The target is a GAF domain-containing protein from Actinomycetes.

Target sequence: MEPLVYRAPMRSRRPEVPDGAGVERALAAGVCGLGGELPPSSPPGSAEEAASAVDGAYGERAARRLLRFAAVPDGAFAWTRDVDGAYLLGRLDGPYRYDASGPARAADLVHVRPCRWLPAPVDVARVPAAVVAAFGRGGRNFQRIRADDAGAQTASLWS

Starting nanobody, numbered sequentially along the chain: QVQLVESGGGSVQAGGSLRLSCAASGYRVRYFNIGWFRQAPGKEREGVAALSRADGTTYYADSVKGRFTVSLDNAKNTVYLQMNSLKPEDTALYYCAAFRGFLGSLPSESEIPYWGQGTQVTVSA

All structures and outcomes here are computer predictions, not laboratory measurements.

## Trial 1: Position 102

The binder's phenylalanine 102, in CDR3, only grazes the target's Ala28 and Ala29. Mutating it to proline leaves the predicted hold on the target far tighter, and this variant becomes the parent sequence. Pro102 merely brushes target Ala29, so contacts do not explain the gain. Proline may stiffen the loop in a useful shape.

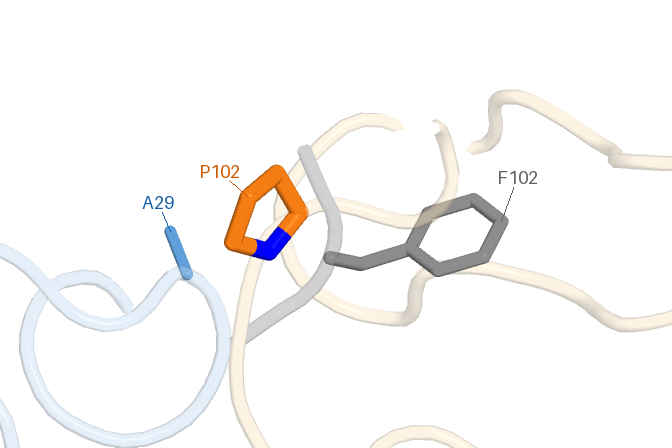
Phenylalanine 102 to proline beside target Ala29, with the old side chain gray, the new one orange and the target blue. Each close-up shows one of several predicted models, with close polar atoms joined by dashes; the text counts only contacts that most of the models share.

## Trial 2: Positions 31 and 100

Tyrosine 31 goes to arginine and arginine 100 to glutamine. Tyr31, in CDR1, lies against the target's Glu24, Leu27 and Asp82 and hydrogen-bonds to Asp82. Arg100, in CDR3, rests on target Leu27 and Pro119 and hydrogen-bonds to the backbone of Leu118 and Pro119.

Should the binder carry both mutations, its predicted affinity falls sharply, and the parent stays. No reliable complex emerges. Losing the tyrosine ring may be costly, but this pair cannot assign blame.

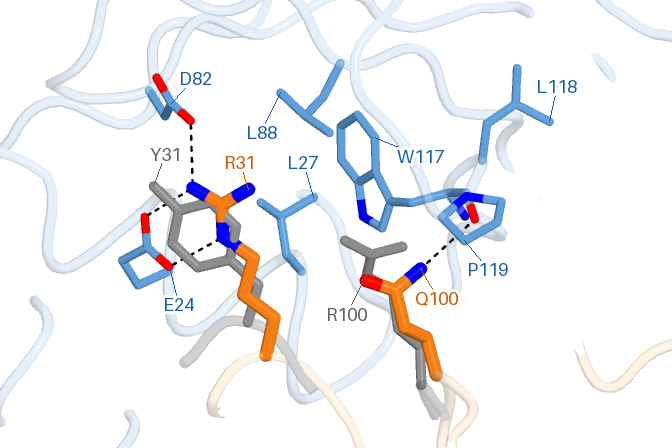
Tyrosine 31 to arginine and arginine 100 to glutamine, with target Glu24, Leu27, Asp82 and Pro119.

## Trial 3: Positions 54 and 100

Alanine 54 goes to valine and arginine 100 to serine. Ala54, in CDR2, sits against the target's Arg25 and Ala29, its backbone hydrogen-bonding to Arg25, while Arg100 spans target Leu27 and Pro119.

The pair renders the binder far less potent at binding in the model, and is dropped. Its placement is uncertain. Branched valine may crowd the target helix, or serine may be too short to reach Leu27.

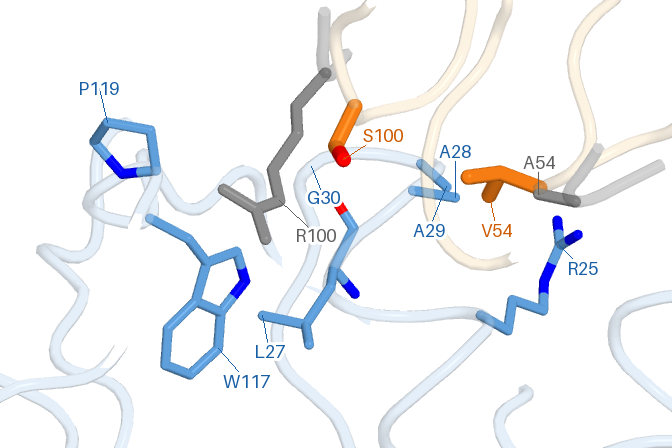
Alanine 54 to valine and arginine 100 to serine, overlaid on the parent's pose near target Arg25, Leu27, Ala29 and Pro119.

## Trial 4: Positions 33 and 55

Asparagine 33 goes to histidine and aspartate 55 to serine. Asn33, in CDR1, hydrogen-bonds to the backbone of target Ala28, and Asp55, in CDR2, leans on target Pro103.

The computed hold is much looser than the parent's, so neither mutation is kept. With no dependable structure, the cause is open: histidine may miss the backbone bond, while serine removes a negative charge near target Arg25.

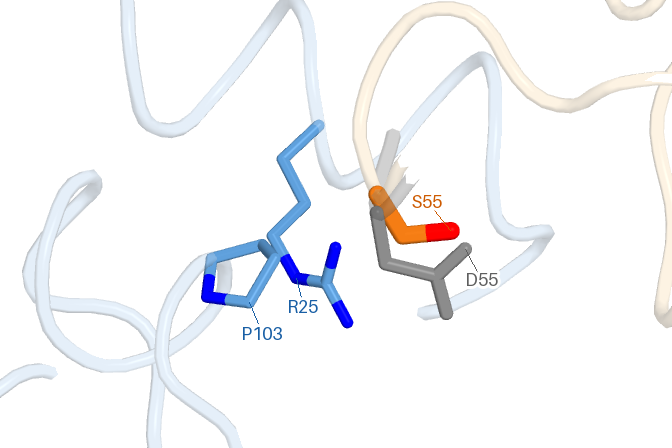
Aspartate 55 to serine, overlaid on the parent's pose near target Arg25 and Pro103.

## Trial 5: Position 57

Threonine 57, in CDR2, has no lasting contact with the target. Should it become glutamate, expected affinity holds about steady, and the parent is retained. Glu57 does not engage the target either, which probably explains the tolerance. Elsewhere, binder Arg28 settles against target Asp82.

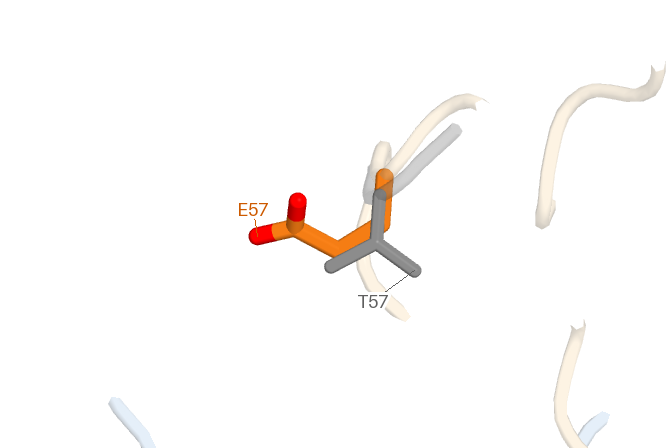
Threonine 57 to glutamate, with no target residue close enough to draw.

## Trial 6: Positions 57 and 104

Threonine 57 to glutamate now comes with glycine 104 to serine, in CDR3. Neither original residue consistently touches the target.

The pair renders the binder neither clearly more nor less potent in the prediction, and is set aside. Both new side chains stay off the target. Binder Arg30 gains a salt bridge to target Glu24 and binder Tyr114 meets target Pro119, while binder Asp55 leaves target Pro103. These shifts may offset each other.

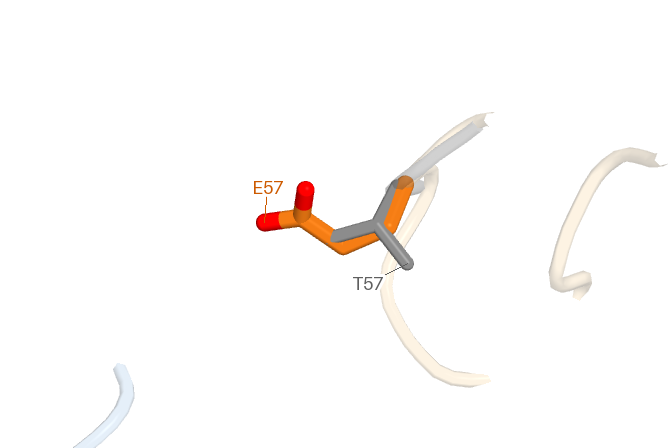
Threonine 57 to glutamate, with no target residue within drawing range.

## Trial 7: Position 105

Serine 105, in CDR3, also lacks a steady target contact. Changing it to proline leaves the modelled hold looser, and the parent stands.

Pro105 stays clear of the target. The Arg30 and Tyr114 contacts from trial 6 reappear, but the binder loses hydrogen bonds from Asn33 to target Ala28 and from Arg100 to target Pro119. In this sequence, proline may bend the loop enough to disturb them.

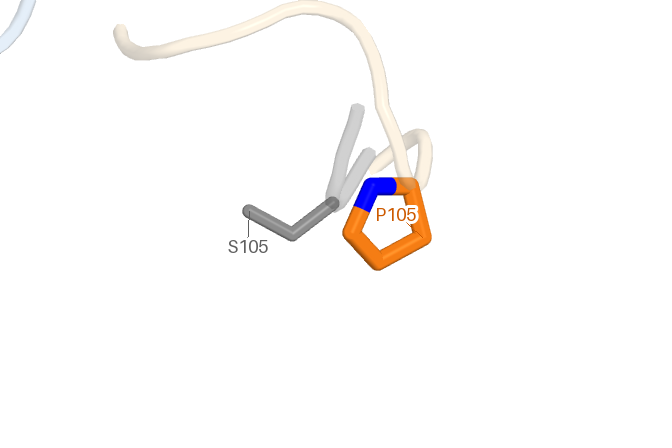
Serine 105 to proline, with no target residue near enough to show.

## Trial 8: Position 100

Arginine 100 goes to glutamine alone, altering the residue that touches target Leu27 and bonds to the backbone of Leu118 and Pro119. With this mutation, predicted affinity rises, and the variant becomes the parent sequence.

Gln100 keeps only the Leu27 contact, so the contacts do not account for the improvement. A shorter, neutral side chain may be easier to bury beside leucine. The result also points to tyrosine 31 to arginine as the likely liability in trial 2.

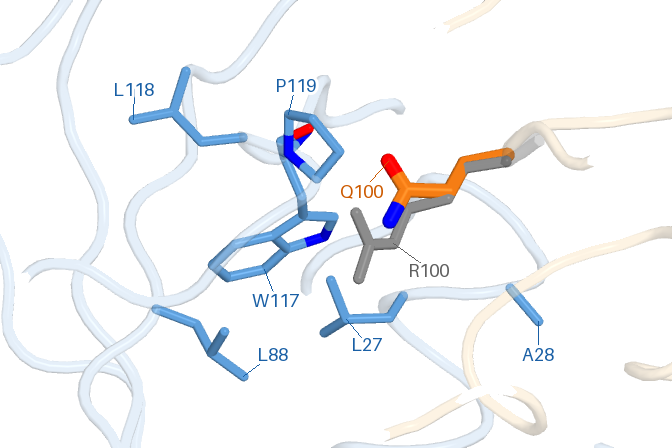
Arginine 100 to glutamine, with target Leu27, Trp117, Leu118 and Pro119.

## Trial 9: Position 31

Tyrosine 31 goes to isoleucine. In the current parent, Tyr31 nestles against target Glu24 and Leu27, hydrogen-bonds to Asp82 and makes a backbone-to-backbone bond with Ala28.

The mutation renders the binder far less potent in the model, and is discarded. No trustworthy arrangement is found. Isoleucine is hydrophobic but lacks the flat ring and the hydroxyl that probably let tyrosine cover Leu27 while reaching Asp82.

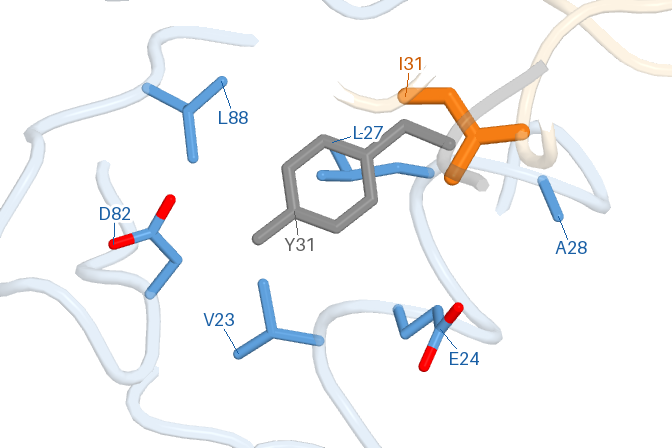
Tyrosine 31 to isoleucine, with target Glu24, Leu27, Ala28 and Asp82.

## Trial 10: Position 55

Aspartate 55 rests against target Pro103. Mutating it to valine leaves the predicted hold far looser, so the aspartate stays. The model cannot settle on a complex. Like serine in trial 4, valine removes the negative charge near target Arg25, suggesting that charge matters here more than a hydrophobic partner for proline.

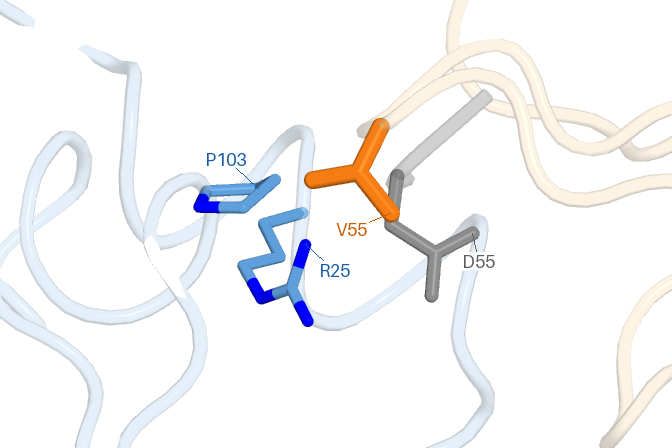
Aspartate 55 to valine, overlaid on the parent's pose near target Arg25 and Pro103.

## Trial 11: Position 31

Tyrosine 31, with its contacts to target Glu24, Leu27, Ala28 and Asp82, goes to glutamate. Should the binder carry this mutation, its computed affinity falls steeply, and the parent is unchanged.

No convincing complex forms. The target's Glu24 and Asp82 may repel glutamate, but variants with positive arginine and neutral isoleucine also fare badly, so the shared problem is probably the missing tyrosine.

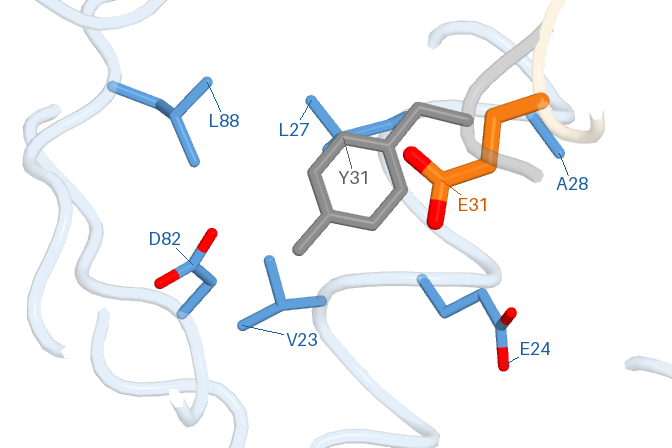
Tyrosine 31 to glutamate, with target Glu24, Leu27, Ala28 and Asp82.

## Trial 12: Positions 28 and 101

Arginine 28 goes to isoleucine and glycine 101 to threonine. Arg28, in CDR1, forms salt bridges with target Asp82 and Asp84. Gly101, in CDR3, hydrogen-bonds backbone to backbone with target Ala28.

Together they render the binder much less potent in the prediction, and are not kept. The binding geometry is unresolved. Isoleucine cannot pair with the acids, and threonine adds bulk where backbones meet; either could be responsible.

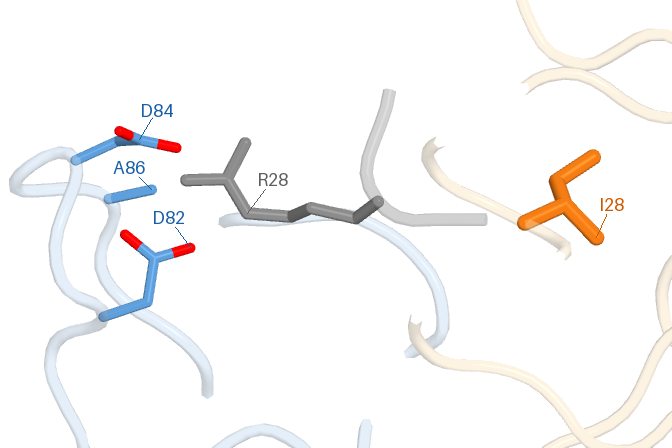
Arginine 28 to isoleucine, overlaid on the parent's pose near target Asp82, Asp84 and Ala86.

## Trial 13: Positions 32 and 54

Phenylalanine 32 goes to tyrosine and alanine 54 to phenylalanine. Phe32, in CDR1, lies on target Pro119, while Ala54 touches target Ala29 and bonds through its backbone to Arg25.

The expected hold is far looser than the parent's, and both mutations are dropped. No reliable structure results. As in trial 3, position 54 grows larger, which suggests crowding, although the added hydroxyl at 32 could also contribute.

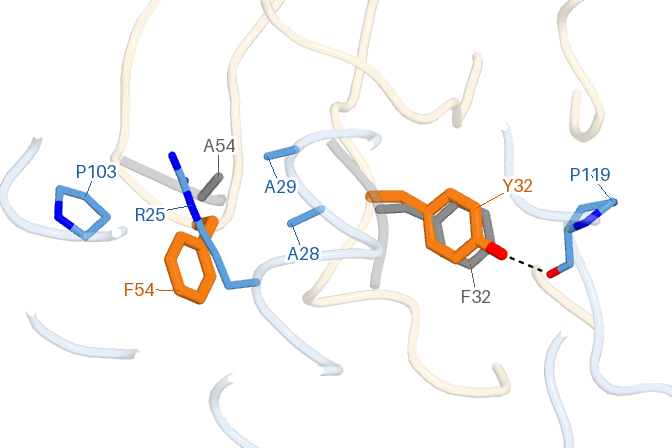
Phenylalanine 32 to tyrosine and alanine 54 to phenylalanine, with target Arg25, Ala29 and Pro119.

## Trial 14: Position 101

Glycine 101, whose backbone bonds to that of target Ala28, goes to phenylalanine. Predicted affinity falls sharply, and the glycine is retained. The model finds no secure placement. Together with the threonine variant, this suggests that the close approach to the target helix leaves no room for a side chain, or needs glycine's backbone flexibility.

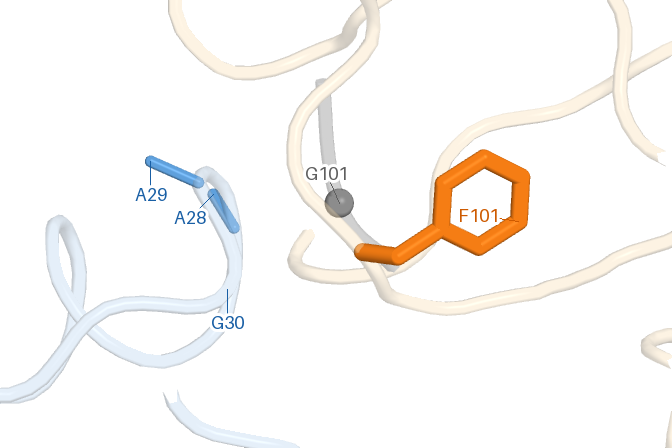
Glycine 101 to phenylalanine, with target Ala28, Ala29 and Gly30.

## Trial 15: Positions 57 and 105

Threonine 57 goes to glutamate and serine 105 to proline, both at sites without steady target contact. The combination renders the binder more potent in the model and becomes the parent sequence.

Neither new residue engages the target. Instead, binder Tyr27 now touches and hydrogen-bonds to target Asp84, and binder Arg28 meets target Pro121, so the benefit seems indirect. Separately, before Gln100 was adopted, the glutamate was neutral and the proline unfavorable in the predictions. Their pairing or the changed background could explain the difference.

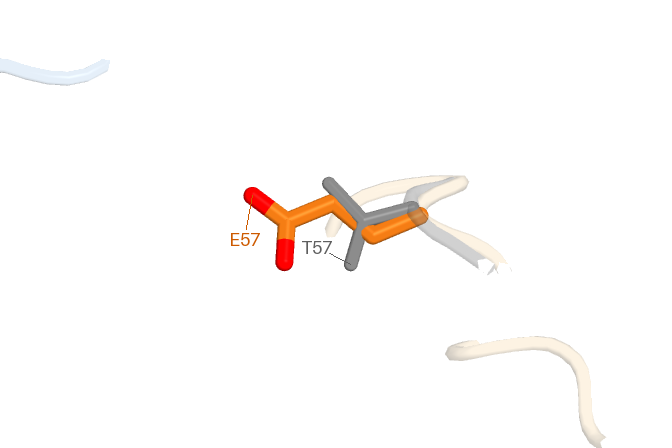
Threonine 57 to glutamate, with no target residue close enough to appear.

## Trial 16: Position 30

Arginine 30, in CDR1, lies against target Glu24. Mutating it to serine leaves the predicted hold tighter, and this becomes the parent sequence.

Ser30 still touches Glu24 and adds a hydrogen bond to it. Binder Tyr27 gains a hydrogen bond to target Asp82 and contact with Pro121 while easing off Asp84, and binder Ala54 meets target Ala28. Binder Arg28 loses target Asp82 and Pro121. A short hydroxyl side chain may let the loop sit better than a long, flexible arginine does.

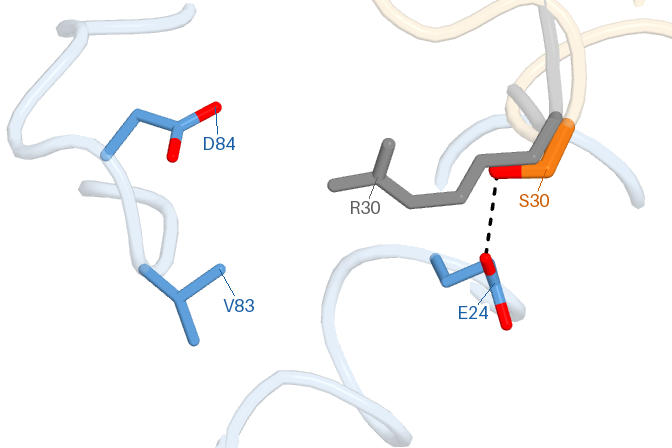
Arginine 30 to serine, with target Glu24, Val83 and Asp84.

## Trial 17: Position 28

Arginine 28, which forms a salt bridge with target Asp84, goes to lysine. Should the binder carry this mutation, its expected affinity holds roughly steady, and the parent stays. Lys28 preserves the salt bridge, although binder Tyr27 loses its hydrogen bond to Asp84. Either positive side chain appears to serve.

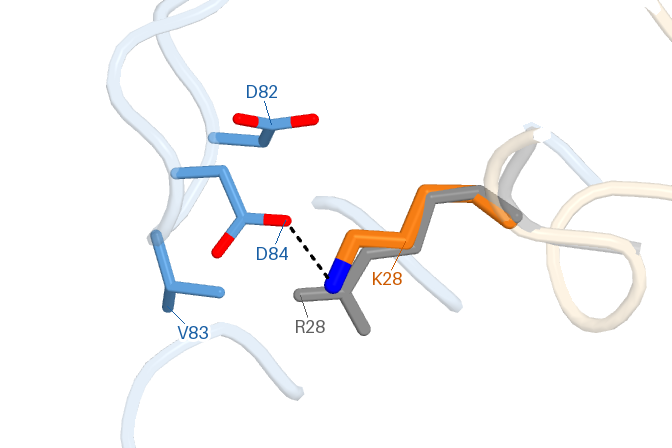
Arginine 28 to lysine, with target Asp82, Val83 and Asp84.

## What the target asks of a binder

The best design is the parent from trial 16, carrying Ser30, Glu57, Gln100, Pro102 and Pro105. Its modelled interface is confident, and it is predicted to bind far better than the starting nanobody.

Final sequence: QVQLVESGGGSVQAGGSLRLSCAASGYRVSYFNIGWFRQAPGKEREGVAALSRADGETYYADSVKGRFTVSLDNAKNTVYLQMNSLKPEDTALYYCAAFQGPLGPLPSESEIPYWGQGTQVTVSA

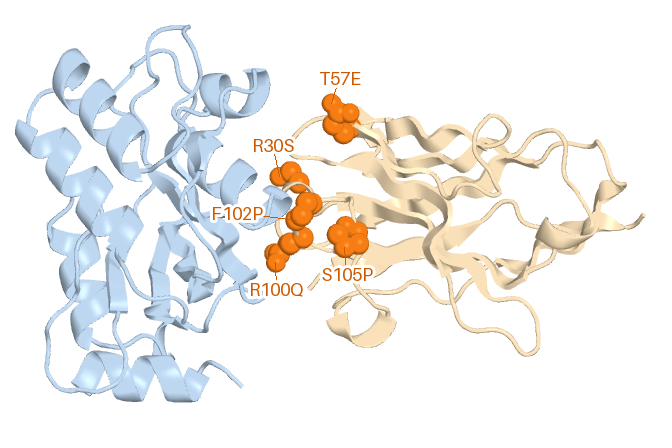
The final complex, with the target pale blue, the binder pale orange and side chains that differ from the start as orange spheres.

The predictions favor a binder that fits closely against the target helix around Glu24 to Ala29. Binder Tyr31 is central, covering target Leu27 and bonding to Asp82. Binder Gly101 and Asn33 bond to the backbone of target Ala28, and small Ala54 sits against the helix. Near target Arg25 the predictions favor binder Asp55, which forms a salt bridge with it in the final model.

At the target's acidic residues, they favor arginine or lysine at binder position 28 for Asp84 and serine at 30 for Glu24, with binder Tyr27 bonding to Asp82 and Asp84. The binder's Phe32, Pro113 and Tyr114 cover target Pro119, though none is tested alone. In CDR3, glutamine is preferred to arginine at 100 and proline to phenylalanine at 102, while Glu57 and Pro105 help only as a pair in the Gln100 background.

The predictions argue against replacing Tyr31, adding bulk at 101 or removing the charge at 55. Larger residues at 54 also look risky, though that evidence comes only from paired mutations.